Scientist: The target is a putative archaeal kinase: MNLLVTGTPGVGKTKVAKELSKILGLTWINEKDFALKNKIGSFNEDNELEIPVDQLEKKANSFLKNKKNIIFEGHVFCETKLKVDLVIVLKVSPEELESRLLSRNYSLVKVMDNVFCEGIDYCLKHAKKKFSKKKIIVINSDNDYRITVANCLVEIENKGCLEVKKGKKGLQMVLKPVFK

The starting binder is a nanobody: QVQLVESGGGSVQAGGSLRLSCAASGQTSSINQVGWFRQAPGKEREGVAALYTSVSYAYYADSVKGRFTVSLDNAKNTVYLQMNSLKPEDTALYYCAAQTKSGGLTIDEDDYDYWGQGTQVTVSA

A model of the two together, with the target as the first chain:
């Protein structure tokens, strides 16, 4: 079973994806690191990596072809037809996002662009066009990331993708793909 | 390096409630999960419920789901097992245990490295 965590920059994707990977025994792959390793994209005049959607999609789907237990994390992925079993879209209020991005020393233009994108649901709207509705989980991430992670686990379980099974000497929570 | 002390066991009539406590001391920041296990007379010890402590995510055996609830009080380093709608088949010696090693969501006793002494729960018809 493979997952995507996506959303506007600053919604907490990285912390959530890393913690989910630890809890669920997944291999975490960051979008920027993946793009750099695969020589996708180029740096603009502001030293920001611009990742072409079509190249990212092609390489990431080729990578996934014979793999499981992967959790991808990134903003650009919301615009791809990434072949994953679940998509977690993190949302944050525009006011909270502004506060987080200012604390990260982002330029005012970059803060305004990301706050605008979050205010119009840019990432969620793209995910809805690219992924089956049944595969999408929307989680508010205004609070501490540990609350967000717990809510992700509850919704994964509600989708029937997290199942308690008897092992040899106890219980195991097992990821189970239920969507095709 | 982790010590666990259970309390709150006792006798209750069927349909009653009890709350067990598992107080942790020592290097409690190393704990990834706290599990509740039970051993009924003449049976193997079985996992009942667990809590992944960093995110307070709880999961349950089917036999207790909906009746038992695990919770955490971080200020007291104490995990609770709230047992409602108790049945005679819930009669057992109840243990809390801690997992300090990395792992998935599992309540297999072999994956738990620190154990309490147990507290008796007896449910009469």
């Amino acid at each position: 079973m493979n997952l995507l965590v996506t959303g506007t920059p600053g919604v907490g994707k990285t912390k959530v994806a890393k913690e989910l990977s630890k809890i669920l025994g997944l291999t975490w792959i960051n979008e920027k690191d993946f793009a750099l390793k695969n020589k996708i994209g180029s740096f603009n005049e502001d030293n920001e990596l611009e990742i072409p959607v079509d190249q990212l999609e092609k390489k990431a789907n080729s990578f996934l072809k014979n793999k499981k237990n992967i959790i991808f994390e990134g903003h650009v992925f919301c615009e791809t037809k990434l072949k994953v079993d679940l998509v977690i879209v993190l949302k944050v209020s525009p006011e909270e996002l502004e506060s987080r991005l200012l604390s990260r020393n982002y330029s005012l233009v970059k803060v305004m662009d990301n706050v605008f994108c979050e205010g119009i649901d840019y990432c969620l709207k793209h995910a809805k066009k690219k992924f089956s509705k049944k595969k999408i989980i929307v989680i508010n991430s205004d609070n501490d990331y540990r609350i967000t992670v717990a809510n992700c686990l509850v919704e994964i379980e509600n989708k029937g993708c997290l199942e308690v099974k008897k092992g040899k000497k106890g219980l195991q929570m097992v990821l189970k793909p239920v969507f095709k | 390096q982790v010590q666990l002390v259970e309390s709150g066991g006792g006798s209750v009539q069927a349909g009653g409630s009890l709350r067990l406590s598992c107080a942790a001391s020592g290097q409690t920041s190393s704990i990834n999960q706290v599990g509740w296990f039970r051993q009924a007379p003449g049976k193997e010890r079985e996992g009942v419920a667990a809590l992944y402590t960093s995110v307070s995510y709880a999961y349950y055996a089917d036999s207790v789901k909906g009746r038992f609830t695990v919770s955490l009080d971080n200020a007291k380093n104490t995990v609770y097992l709230q047992m409602n709608s108790l049945k005679p088949e819930d009669t057992a010696l109840y243990y809390c245990a801690a997992q300090t090693k990395s792992g998935g969501l599992t309540i297999d006793e072999d994956d738990y490295d620190y154990w309490g002494q147990g507290t008796q729960v007896t449910v009469s018809a």

With each chain numbered sequentially, where do they meet?

Colleague: The binder's CDR2 loop lies against target helices bearing Glu19, Ile23 and Arg146 through Glu157. Its CDR3 loop forms backbone hydrogen bonds with target Lys169, Leu171 and Met173. All structures and binding outcomes here are computed, not measured.

Scientist: Binder Leu105 touches target Ile23 and Met173. What is your best estimate of how L105I affects binding?

Colleague: It weakens it, by this estimate. Isoleucine keeps both neighbours but loses the backbone bond to Met173, perhaps because it branches closer to the main chain.

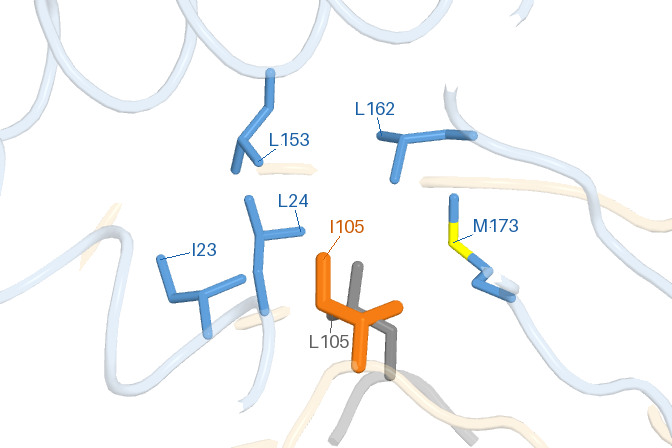
L105I near target Ile23 and Met173, with the old side chain gray, the new one orange and target residues blue. Dashes in these pictures mark polar contacts in a single prediction; the text follows the consensus of the predictions, so the two can differ.

Scientist: Binder Val55 rests against target Ile23, Arg146 and Val149. Estimate whether V55T improves, impairs or maintains binding.

Colleague: Likely impairs, and no reliable pose emerges. Threonine is about valine's size, so the probable cost is putting a hydroxyl in greasy surroundings.

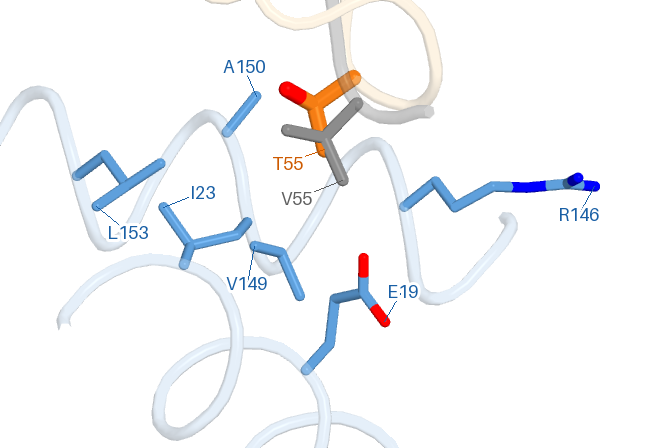
V55T beside target Ile23, Arg146 and Val149.

Scientist: Would you expect L105T, replacing the leucine against target Ile23 and Met173, to loosen the hold?

Colleague: Yes, the predicted hold loosens. The binder shifts, placing Thr105 against target Gly25. Binder Thr106 loses its hydrogen bond to target Leu171, although binder Glu46 gains a salt bridge to target Lys166. Threonine may be too small and polar for leucine's spot.

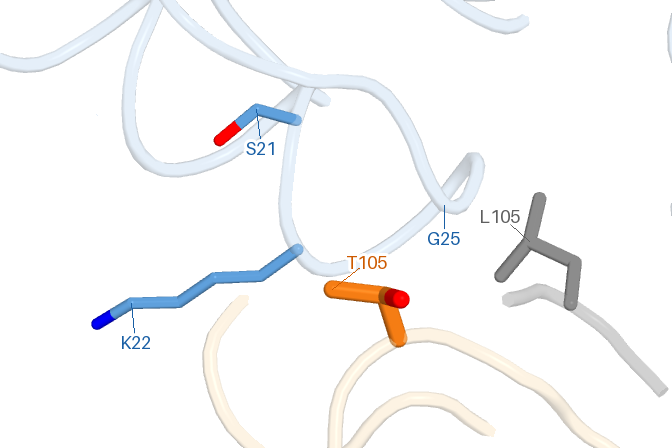
L105T near target Ser21, Lys22 and Gly25, with the old binder laid onto the new pose.

Scientist: Binder Tyr57 touches target Leu153 and Val154 and hydrogen-bonds to Glu157. Binder Leu105 meets target Ile23 and Met173, and Thr106 bonds to the target's Leu171 backbone. Would Y57P+L105N+T106V hurt binding?

Colleague: Yes, it's predicted to hurt badly, leaving no trustworthy pose. Removing two large packing side chains could explain that, but no single mutation can be blamed.

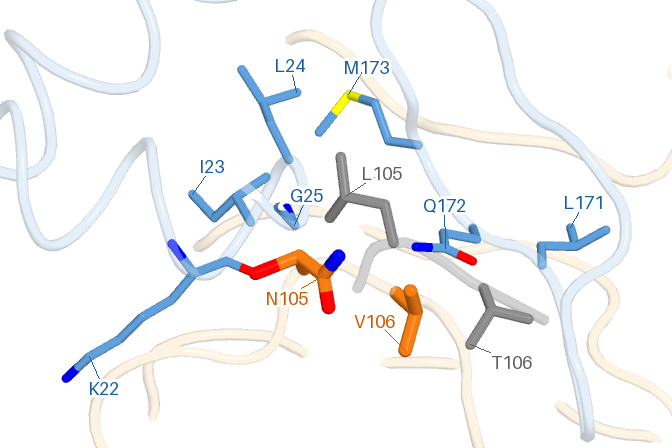
L105N and T106V near target Ile23, Leu171 and Met173.

Scientist: Binder Tyr52 and Val55 share target Ile23, while Thr106 bonds to target Leu171. Does Y52F+V55A+T106G strengthen, weaken or preserve binding?

Colleague: Weakens, by this estimate. The binder moves: Phe52 and Ala55 meet target Ala150, Gly106 has no stable partner, and hydrogen bonds to target Glu19 and Met173 disappear. Together, the trimmed side chains may anchor the original pose less well.

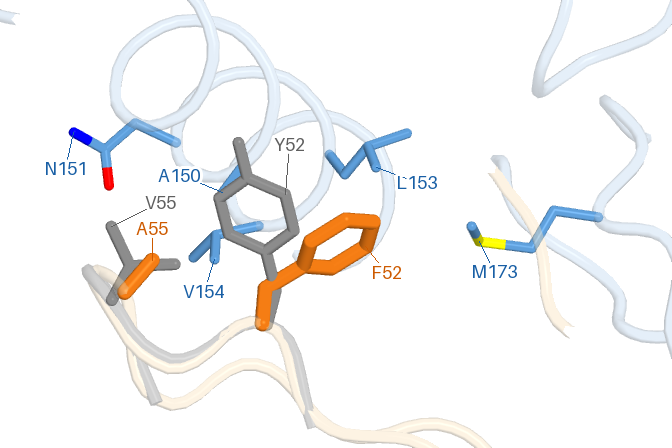
V55A and Y52F near target Ala150 and Leu153, with the old binder laid onto the new pose.

Scientist: Estimate what T106S does alone, given that threonine's bond to target Leu171.

Colleague: It likely maintains binding. Serine only grazes target Leu171 and Gln172, while binder Asp108 gains a hydrogen bond to the target's Lys168 backbone. The threonine's bond seems replaceable, but with no gain, the mutation isn't kept.

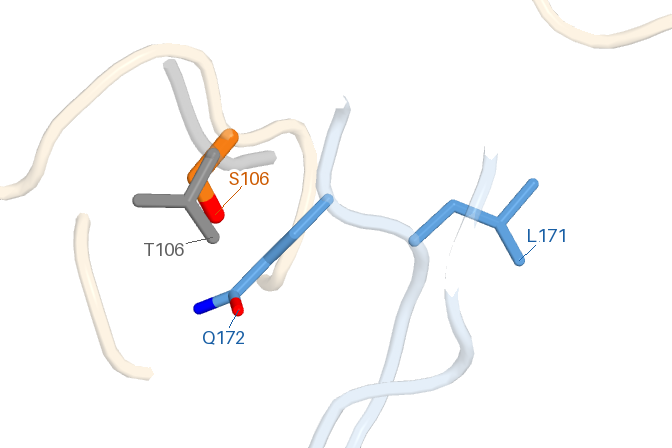
T106S beside target Leu171 and Gln172.

Scientist: Binder Tyr57 contacts target Leu153, Val154 and Glu157. Binder Gly103 has no regular partner, and Ile107 pairs with target Leu171. Would you expect Y57F+G103E+I107L to loosen the hold?

Colleague: No, the modelled hold is about unchanged. Phe57 retains Leu153, Glu103 brushes target Lys22, and Leu107 keeps the packing and backbone bond with Leu171. The ring at 57 may matter more than its hydroxyl, though the other mutations could mask a loss.

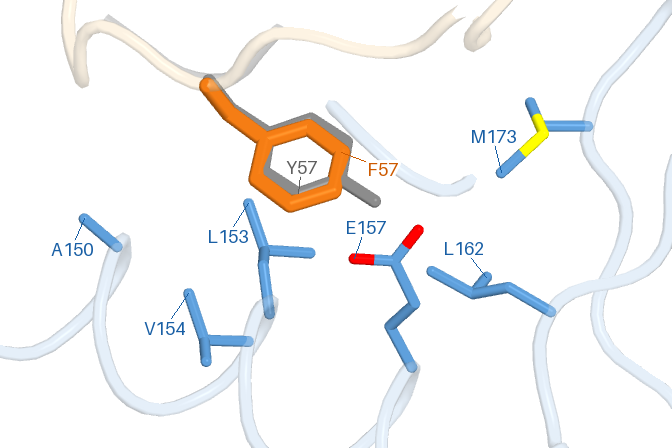
Y57F near target Leu153, Val154 and Glu157.

Scientist: Would L105F, at the leucine touching target Ile23 and Met173, hurt how the binder sticks?

Colleague: Yes, it's predicted to hurt greatly. The binder can't be placed with confidence, so crowding by the rigid ring is only an inference.

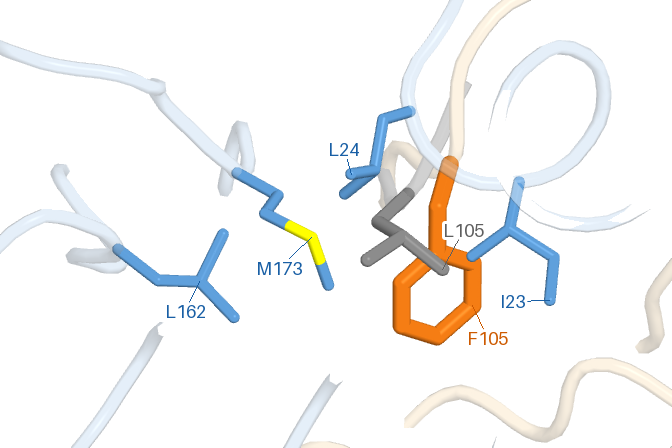
L105F near target Ile23, Leu24, Leu162 and Met173.

Scientist: And your best estimate for L105A, shortening that same leucine?

Colleague: Binding weakens, by this estimate. Alanine makes backbone bonds with target Ile23 and Met173 but packs only against Met173, and binder Thr106 loses its bond. With every replacement faring worse, leucine's size and shape seem to suit this pose.

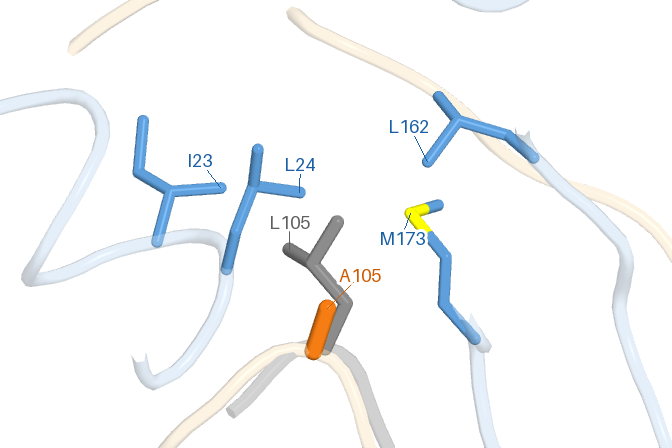
L105A beside target Ile23 and Met173.

Scientist: Estimate whether Y57V improves, impairs or maintains binding, replacing the tyrosine against target Leu153, Val154 and Glu157.

Colleague: Likely impairs, severely, with no dependable pose. Since phenylalanine is tolerated in combination, valine probably lacks the reach and flat surface to cover this helix. The start remains the best design so far.

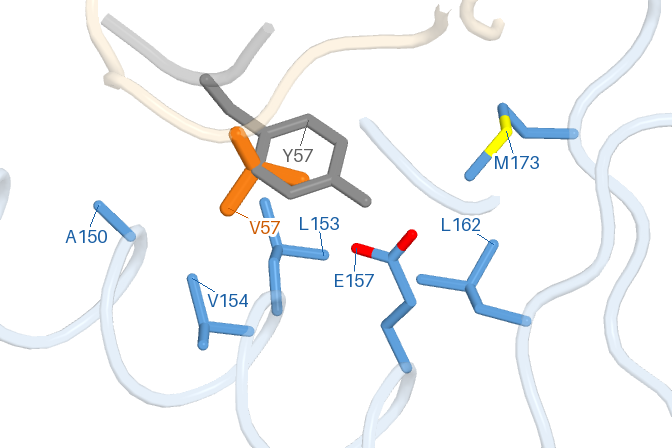
Y57V near target Leu153, Val154 and Glu157, with the variant laid onto the earlier design's pose.

Scientist: Binder Asp108 leans on target Lys169. Would you expect D108P to loosen the hold?

Colleague: No, it's predicted to tighten it, giving a new best design so far. Proline merely skims target Gln172, but the binder resettles. Its Phe37 meets target Gly170, and its Tyr59 gains target Val164 and Leu171, while its Thr106 and Ile107 release Leu171. Proline restricts the backbone, which may favor this arrangement.

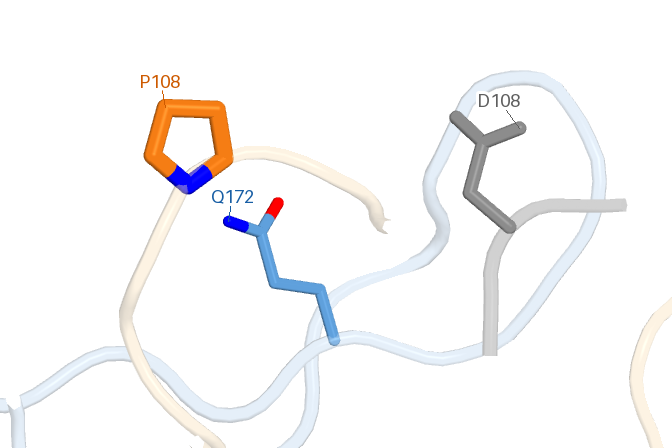
D108P beside target Gln172, with the old binder laid onto the new pose.

Scientist: With Pro108 carried forward, binder Tyr59 lies against target Val164, Leu171 and Met173. Would Y59K hurt binding?

Colleague: Yes, it's predicted to hurt a great deal, and no credible pose remains. A flexible, charged lysine is probably a poor substitute for a ring on this hydrophobic patch.

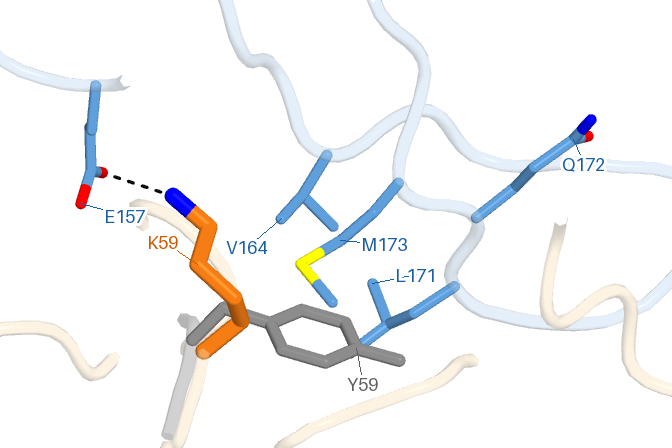
Y59K near target Val164, Leu171 and Met173.

Scientist: Binder Val55 still touches target Ile23, Arg146 and Val149. Does V55L strengthen, weaken or preserve binding?

Colleague: Strengthens, by this estimate, so it joins Pro108. Leucine keeps Arg146 and Val149, and binder Tyr52 gains target Met173. Binder Leu105 gives up packing on target Ile23 and its backbone bonds to Ile23 and Met173. A longer nonpolar side chain may seat CDR2 better, though the contacts alone don't explain the gain.

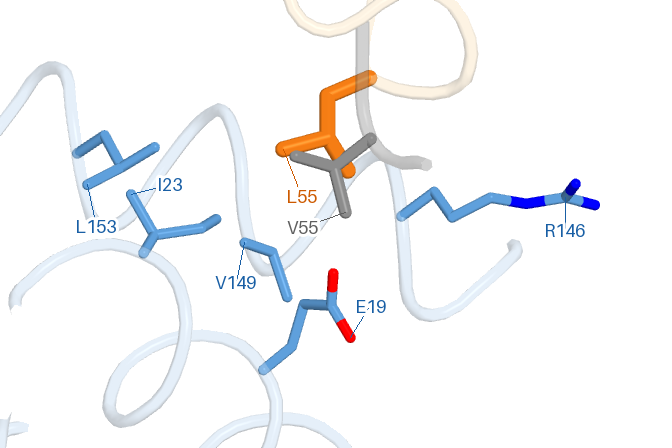
V55L beside target Ile23, Arg146 and Val149.

Scientist: Binder Asn32 and Ser102 have no lasting target contact, and Asp110 now just grazes target Lys169 and Gln172. Estimate the effect of N32Y+S102D+D110Y.

Colleague: It likely improves binding, and all three carry forward. Tyr32, in CDR1, hydrogen-bonds to target Glu19 and lies against Glu19 and Lys22. Asp102 finds no steady partner, and Tyr110 only brushes the target. Tyr32 is a plausible source of the gain, but this round doesn't isolate it.

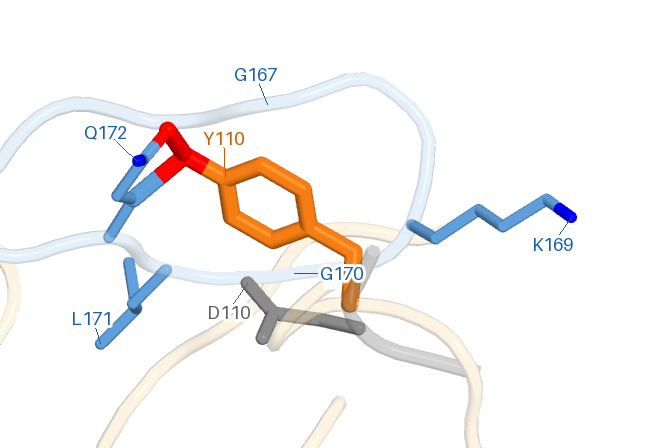
D110Y near target Lys169, Leu171 and Gln172.

Scientist: Binder Ile107 now has no consistent target contact. Would you expect I107L to loosen the hold?

Colleague: No, the predicted hold is about the same, so isoleucine stays. Leucine doesn't engage the target either, which probably explains the tolerance, although binder Tyr32 loses its packing against target Glu19.

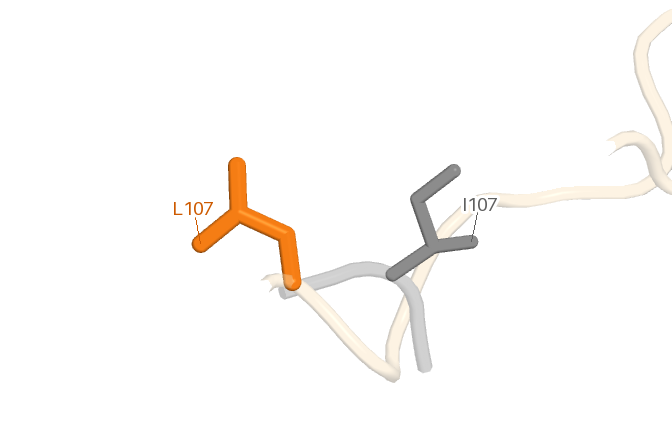
I107L, with the old binder laid onto the new pose and no target residue close enough to draw.

Scientist: Binder Tyr32 contacts target Glu19 and Lys22, Ser54 grazes target Arg146, and Tyr59 covers target Val164, Leu171, Gln172 and Met173. Would Y32R+S54G+Y59M hurt binding?

Colleague: Yes, it's predicted to hurt severely, with no reliable pose. Losing two interface rings may be responsible, and glycine could slacken CDR2, but the effects can't be separated.

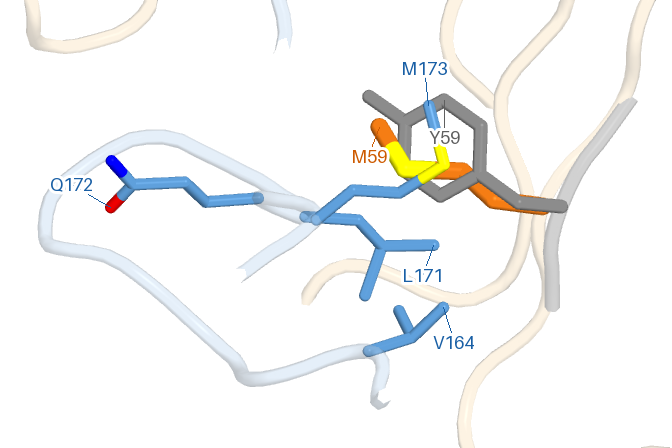
Y59M near target Val164, Leu171, Gln172 and Met173.

Scientist: Which design is best overall?

Colleague: The one carrying N32Y+V55L+S102D+D108P+D110Y, with a confidently modelled interface and far better predicted binding than the start: QVQLVESGGGSVQAGGSLRLSCAASGQTSSIYQVGWFRQAPGKEREGVAALYTSLSYAYYADSVKGRFTVSLDNAKNTVYLQMNSLKPEDTALYYCAAQTKDGGLTIPEYDYDYWGQGTQVTVSA

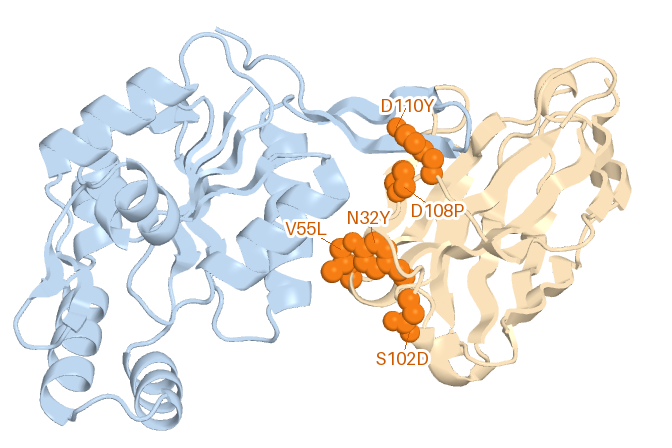
The final complex, target pale blue and binder pale orange, with side chains that differ from the start as orange spheres.

Scientist: So what does this target want from a binder?

Colleague: The predictions favor a hydrophobic, aromatic CDR2. That means Leu55 against target Arg146 and Val149, Tyr52 against target Ile23 and Met173, a ring at 57 over target Leu153, and Tyr59 across the target's strands. They also favor proline at 108, apparently for loop shape, and possibly tyrosine at 32, reaching target Glu19. Complementary charges surround this core: binder Glu46, Lys65 and Asp111 pair with target Lys166, Glu157 and Lys169 respectively, though no mutation tests them.

They disfavor polar threonine at binder position 55 and losing the ring at 57 or 59. They also disfavor replacing binder Leu105 in the starting pose, although it is no longer a main contact in the final one.